Substitutions in a minibinder against BgtE-20101 from Blumeria graminis

Target sequence: MKFLNVSLITTTLSLFTSFGAAQAGDEDIVVYDCFGTMFYLESVCQSALRAHQLGQTTINGYPTRYNAQGLNGPSPHKLFPMFPNVLVYGNQSRPKYFLIVDNDGYPQGMVHLYRETYHKCSRVDGQ

Starting binder sequence: MSLKEKLEEALENVIAKGSPSFMDEAEEILRKSNLSLEEKLKILMEEHREARRRIKEHRERQKQ

A model of the two together, with the target as the first chain:
Amino acid sequence: MKFLNVSLITTTLSLFTSFGAAQAGDEDIVVYDCFGTMFYLESVCQSALRAHQLGQTTINGYPTRYNAQGLNGPSPHKLFPMFPNVLVYGNQSRPKYFLIVDNDGYPQGMVHLYRETYHKCSRVDGQ
Amino acid sequence: MSLKEKLEEALENVIAKGSPSFMDEAEEILRKSNLSLEEKLKILMEEHREARRRIKEHRERQKQ
């Protein structure tokens, strides 16, 4: 049982170091789990703000209108790209993860685009 | 009640009563305020970090 102390910890840590220093402190809070890909509180909040501030302006076609059943918050909602190693979407191509932002600019979930279908991510922060 | 007092009460409810989500409770409080969206989201982030800190601190006290 003694090798469990060293090798497992190192391997697990390497999977999450793409965020750099963001994984170092107590303040790094996972909010969404998209089928094993984690998205964090600061990225979520800043991305919602950016999507709202863009208004009708878009970056590579985003934010884009999104309509689905069971959405919280006031409509209309929109999708804005999220990348696990990027604080706020800028110009990256082929996004697969999206933040749902309501009409007031609040984050209201995430979806993962897989095989042309949006799949709802889980919320992690104490629902 | 002031905004700060409302947010503190919501945080206490999450910690003590196991409310559904601090994000949802804080969001509801912030929607009713006259602050800008930028300030509202900044406060939401700060209050979540404080909630996480208090939950961690509570767990550490229970280990001793």

Nothing here rests on measurement; every structure and outcome is a computed prediction.

1. The starting binder is the first parent sequence, and its L44, in helix 3, makes no lasting contact with the target. Does the L44F variant retain less affinity than this parent? Prediction: No, it is expected to hold more. The binder shifts, F44 rests against target L41 and C45, and binder M23 and R31 gain contacts with target R123 and Y106, respectively. The larger ring plausibly reaches a nonpolar patch that leucine could not. L44F is carried forward.

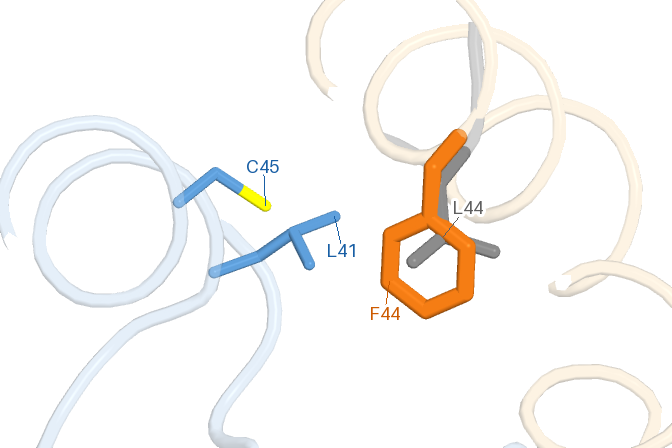
L44F beside target L41 and C45, with the old side chain in gray, the new one in orange and target residues in blue. The close-ups each come from a single predicted structure, whose polar contacts are dashed; only those that persist from model to model count as bonds in the text.

2. Binder loop residue S21 grazes target R123 and D125. Binder E27, in helix 2, lies against target Y106 and hydrogen-bonds to Q108 near the like-charged D102, while binder M45, in helix 3, touches target L41 and E42. Is S21E with E27M and M45L an upgrade for binding? Prediction: No, it is modelled as a large downgrade. E21 forms a salt bridge with target R123, M27 keeps only target Y106, and L45 keeps the same partners. The binder shifts, and its R31 and R59 lose hydrogen bonds. That rearrangement may outweigh the new salt bridge, though no single substitution can be blamed.

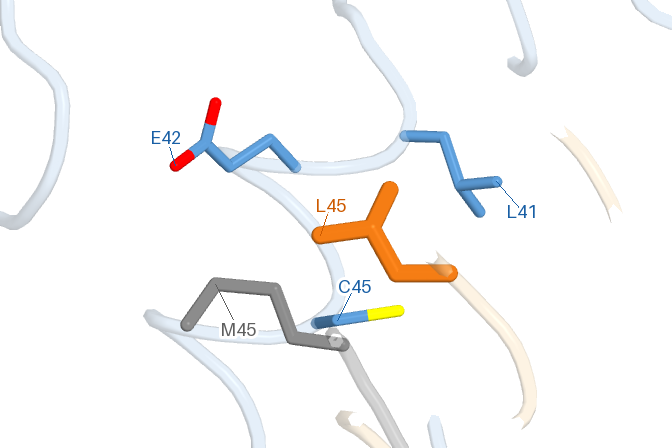
M45L beside target L41, E42 and C45.

3. Binder R59, in helix 3, touches target Q127 and hydrogen-bonds to its backbone. What happens to binding with R59K? Prediction: Binding probably stays level. The pose moves and K59 only brushes target G126 and Q127, suggesting that the bond to the target's chain end contributes little. The parent sequence keeps R59.

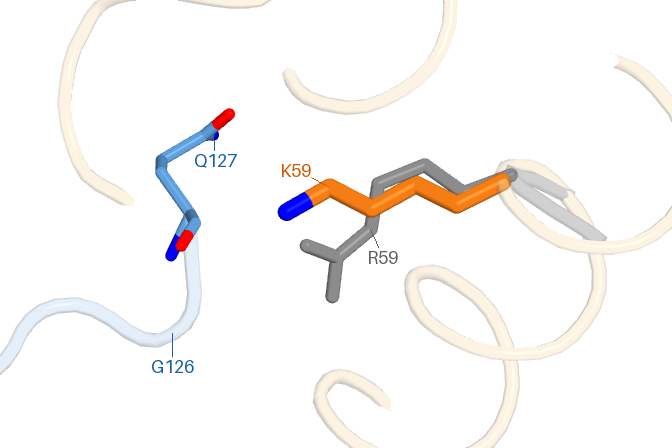
R59K beside target G126 and Q127.

4. In binder helix 3, K40 grazes target Y106, H48 touches target I29 and L41, and R49 touches target I29 and pairs with E42. How do K40R, H48M and R49Q together rate for binding? Prediction: Beneficial, most likely. In a shifted pose, R40 still grazes target Y106, M48 rests on target L41, and Q49 keeps target I29 without the salt bridge. Binder L37 also gains target Y106. Better nonpolar packing may be responsible, but the credit belongs to the group, and all three enter the parent sequence.

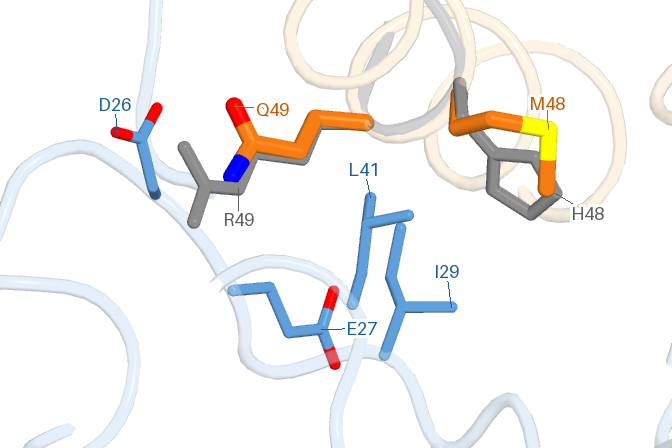
R49Q and H48M beside target D26, E27, I29 and L41.

5. Binder E27 contacts target Y106 and Q108. Binder R31, also in helix 2, lies against target Y106 and forms salt bridges with D102 and D104, while binder R59 bonds to target Q127. Does a variant with E27W, R31W and R59L retain less affinity than the parent sequence? Prediction: Yes, its computed affinity is far lower. The pose shifts, with W27 on target Y106 and P107, W31 on target P74 and Y106, and L59 without a steady partner. Binder L41 loses target Y106. The rings may be poor compensation for the lost salt bridges.

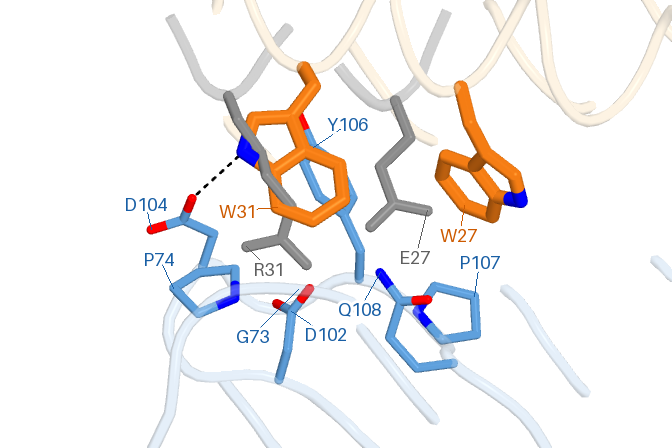
R31W and E27W beside target P74, D102, D104, Y106, P107 and Q108.

6. Binder K17, in helix 1, and P20, in the following loop, have no steady target partners, while R52, in helix 3, touches target I29 and Q127. Is K17E with P20K and R52V an upgrade for binding? Prediction: Yes, it is a computed upgrade. E17 remains out of contact, K20 brushes target Q127, and V52 keeps target I29. Binder S21 gains a hydrogen bond to target D125, which binder M23 now touches too. A subtle adjustment of the loop might explain the gain. All three substitutions are carried forward.

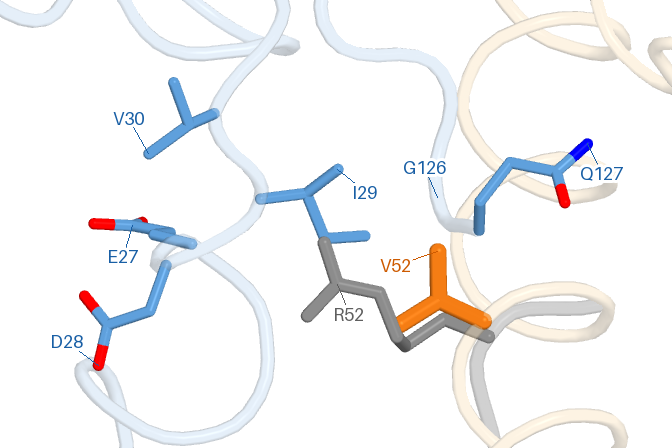
R52V beside target I29, V30, G126 and Q127.

7. Binder L37, in helix 3, nestles among target L49, H52, G105 and Y106. Binder R40 grazes target Y106, and binder M45 touches target L41, E42 and C45. What happens to binding with L37H, R40H and M45K? Prediction: Binding probably deteriorates sharply. The variant cannot be placed reliably, so its contacts are unknown. A polar histidine may fit poorly where leucine sat, although the other substitutions could contribute.

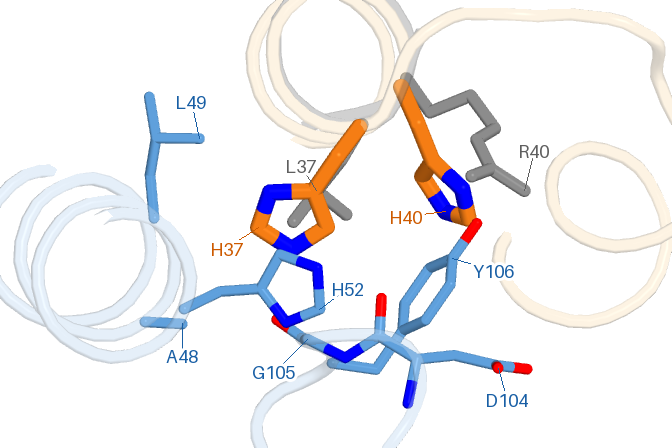
L37H and R40H overlaid on the parent's pose, beside target L49, H52, G105 and Y106.

8. Binder K20 brushes target Q127, binder R31 engages target D102, D104 and Y106, and binder M48 rests on target L41. How do K20D, R31Y and M48P rate as a change to binding? Prediction: Very harmful, most likely. No dependable bound arrangement emerges. Tyrosine cannot replace arginine's charge, and proline tends to disrupt a helix, so either could be at fault.

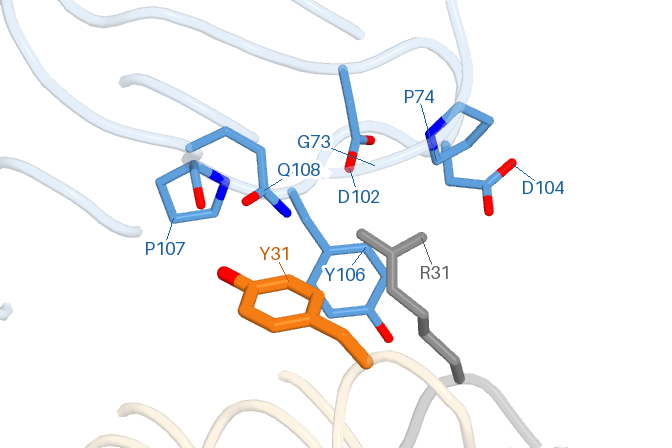
R31Y overlaid on the parent's pose, beside target P74, D102, D104 and Y106.

9. Binder E27, R31 and L37 all touch target Y106, with R31 also bridging to target D102 and D104, and L37 reaching target L49, H52 and G105. Does a variant with E27D, R31E and L37P retain less affinity than the parent sequence? Prediction: Yes, it is expected to retain far less. D27 only grazes target Y106, and E31 and P37 have no steady contacts. As the binder shifts, its F44 leaves target L41 and C45 for Y106. Repulsion between E31 and the target's aspartates, together with the loss of leucine's packing, is a plausible cause.

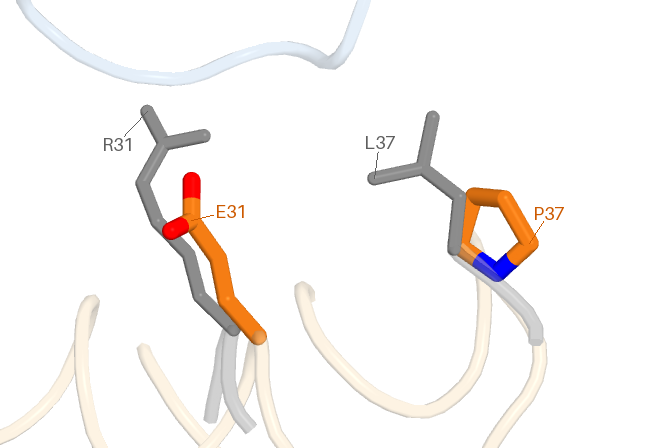
R31E and L37P, with no target residue near enough to be drawn.

10. Binder M23, in helix 2, touches target V31, R123 and D125. Binder R31 engages target D102, D104 and Y106, the last of which binder R40 grazes. Is M23K with R31F and R40G an upgrade for binding? Prediction: No, a steep downgrade is expected. Without a trustworthy pose, only general chemistry offers reasons: lysine could repel target R123, phenylalanine cannot form salt bridges, and glycine may loosen helix 3.

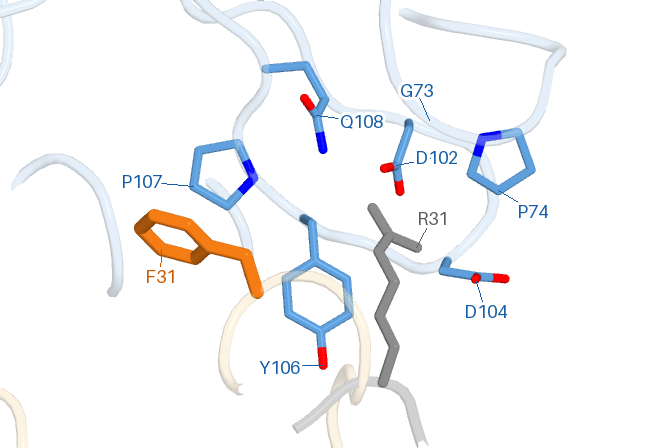
R31F overlaid on the parent's pose, beside target P74, D102, D104 and Y106.

11. Binder R31 pairs with target D102 and D104 beside Y106. In binder helix 3, L41 lies against target L49 and Y106, and Q49 against target I29. What happens to binding with R31N, L41Q and Q49Y? Prediction: Binding probably weakens greatly. The binder's placement becomes uncertain. Removing a positive charge while making a nonpolar contact polar may undermine both sides of target Y106; the part played by Y49 is unknown.

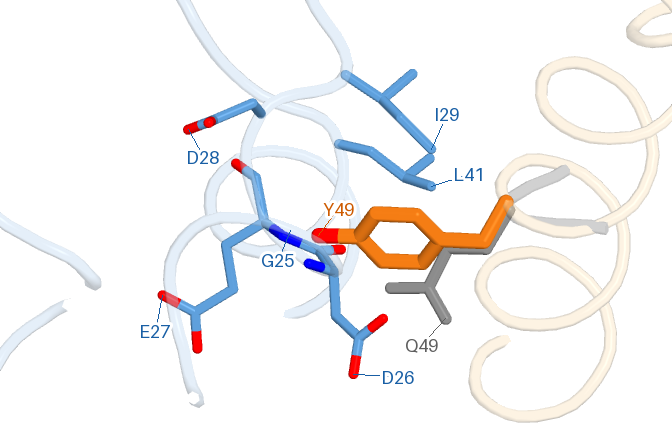
Q49Y overlaid on the parent's pose, beside target D26, E27, D28, I29 and L41.

12. Binder M23 touches target V31, R123 and D125, while binder L37 and L41 share target L49 and Y106. How do M23I, L37R and L41M rate for binding? Prediction: Strongly harmful, most likely. In a shifted pose, I23 touches target V31 and L41, and M41 touches target L49, G105 and Y106. R37 meets target H52, D104 and the backbone of N103, leaving L49 and Y106. Binder R40 gains a salt bridge to target D104, but binder S21 and R31 lose hydrogen bonds. The new contacts apparently do not make up for those displaced.

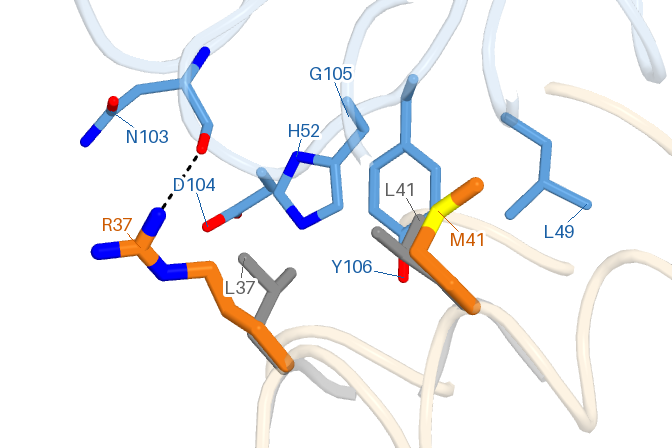
L41M and L37R beside target L49, H52, N103, D104, G105 and Y106.

13. Binder E27 touches target Y106 and hydrogen-bonds to Q108, close to the negative D102. Does the E27M variant retain less affinity than the parent sequence? Prediction: No, modelled affinity is about the same. M27 rests on target Y106 and P107, while contacts with target D125 and a bond to Q127 disappear elsewhere. Relief of charge repulsion may offset the lost bonds. This hints that E27M alone does not explain trial 2, although the parent differs. E27 stays.

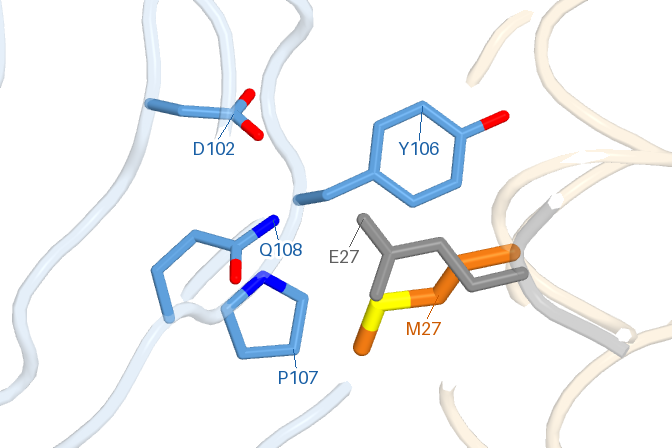
E27M beside target D102, Y106, P107 and Q108.

14. Binder M45 lies against target L41, E42 and C45. Is M45F an upgrade for binding? Prediction: No, it is modelled as a sideways move. F45 keeps target L41 and E42 and trades C45 for F19, while binder R31 and R59 lose hydrogen bonds. The site seems to accommodate a ring without rewarding it, and the parent sequence is unchanged.

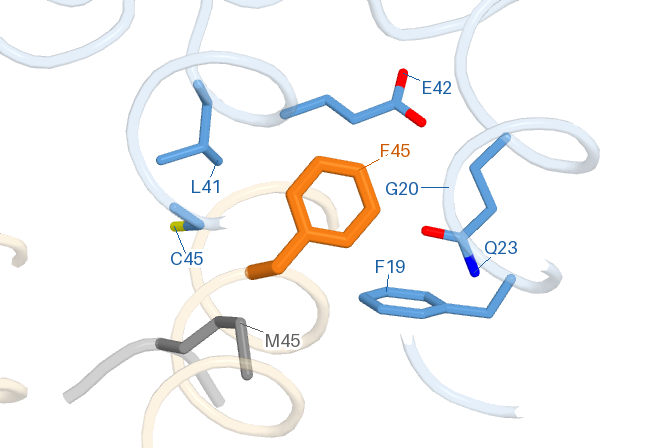
M45F beside target F19, L41, E42 and C45.

15. Binder M45 again starts out against target L41, E42 and C45. What happens to binding with M45D? Prediction: Binding probably holds steady. D45 touches only target L41. Less packing and an acid near target E42 might seem costly, so the contacts do not explain this tolerance. M45 is retained.

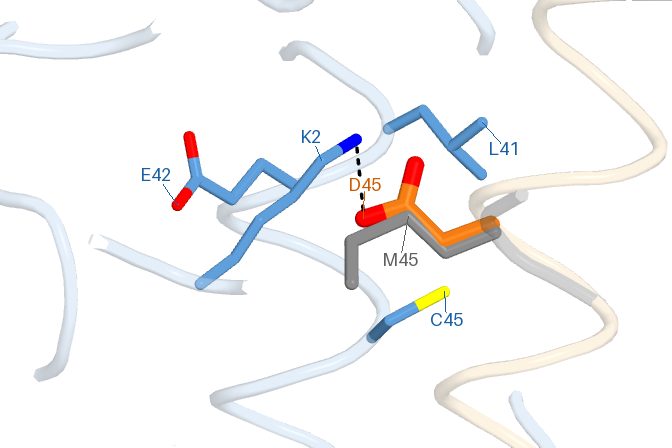
M45D beside target K2, L41, E42 and C45.

16. Binder V52 touches target I29. How does V52R rate as a change to binding? Prediction: Neutral, most likely. R52 keeps target I29 and hydrogen-bonds to the backbone of V124, while binder M23 loses target D125. Since this reverses R52V, the predicted gain in trial 6 probably does not rest on valine alone. V52 stays.

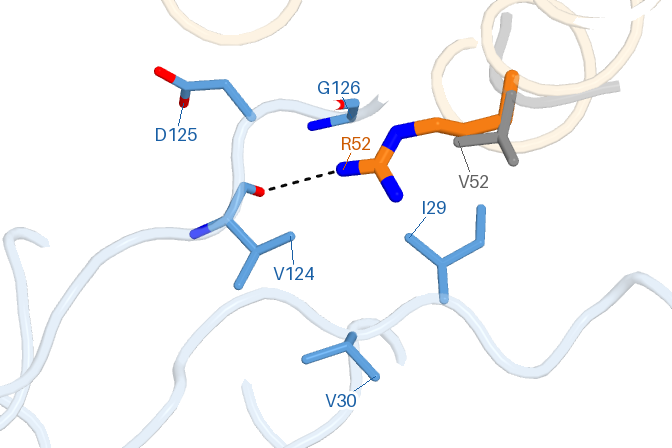
V52R beside target I29, V30, V124, D125 and G126.

The best design is the one from trial 6, carrying K17E, P20K, K40R, L44F, H48M, R49Q and R52V. It is predicted to bind far better than the starting binder, with a confidently modelled interface.

Final binder sequence: MSLKEKLEEALENVIAEGSKSFMDEAEEILRKSNLSLEERLKIFMEEMQEAVRRIKEHRERQKQ

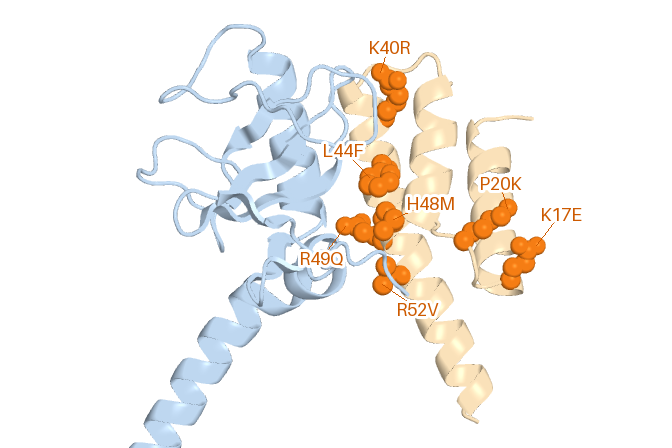
The whole final complex, with the target in pale blue, the binder in pale orange and side chains that differ from the start as orange spheres.

The predictions favor a binder with a nonpolar face on helix 3. Phenylalanine at binder position 44, reaching target L41 and C45, is the only gain traced to a single substitution. Leucines at binder positions 37 and 41 cover target L49 and Y106, and methionine at 48 adjoins target L41. On helix 2, the predictions favor arginine at 31, facing target D102, D104 and Y106, and methionine at 23, against target V31. Nearby, binder S21 hydrogen-bonds to target R123 and D125, and binder D24 forms a salt bridge with target R123.

Every variant replacing binder M23, R31, L37 or L41 is predicted to bind far worse, though always with other substitutions present. The predictions therefore argue against removing the positive charge at 31, putting polar or charged side chains at 23, 37 or 41, or introducing proline into helix 3. They leave more freedom at binder positions 27, 45, 52 and 59, where the single substitutions tried make little computed difference.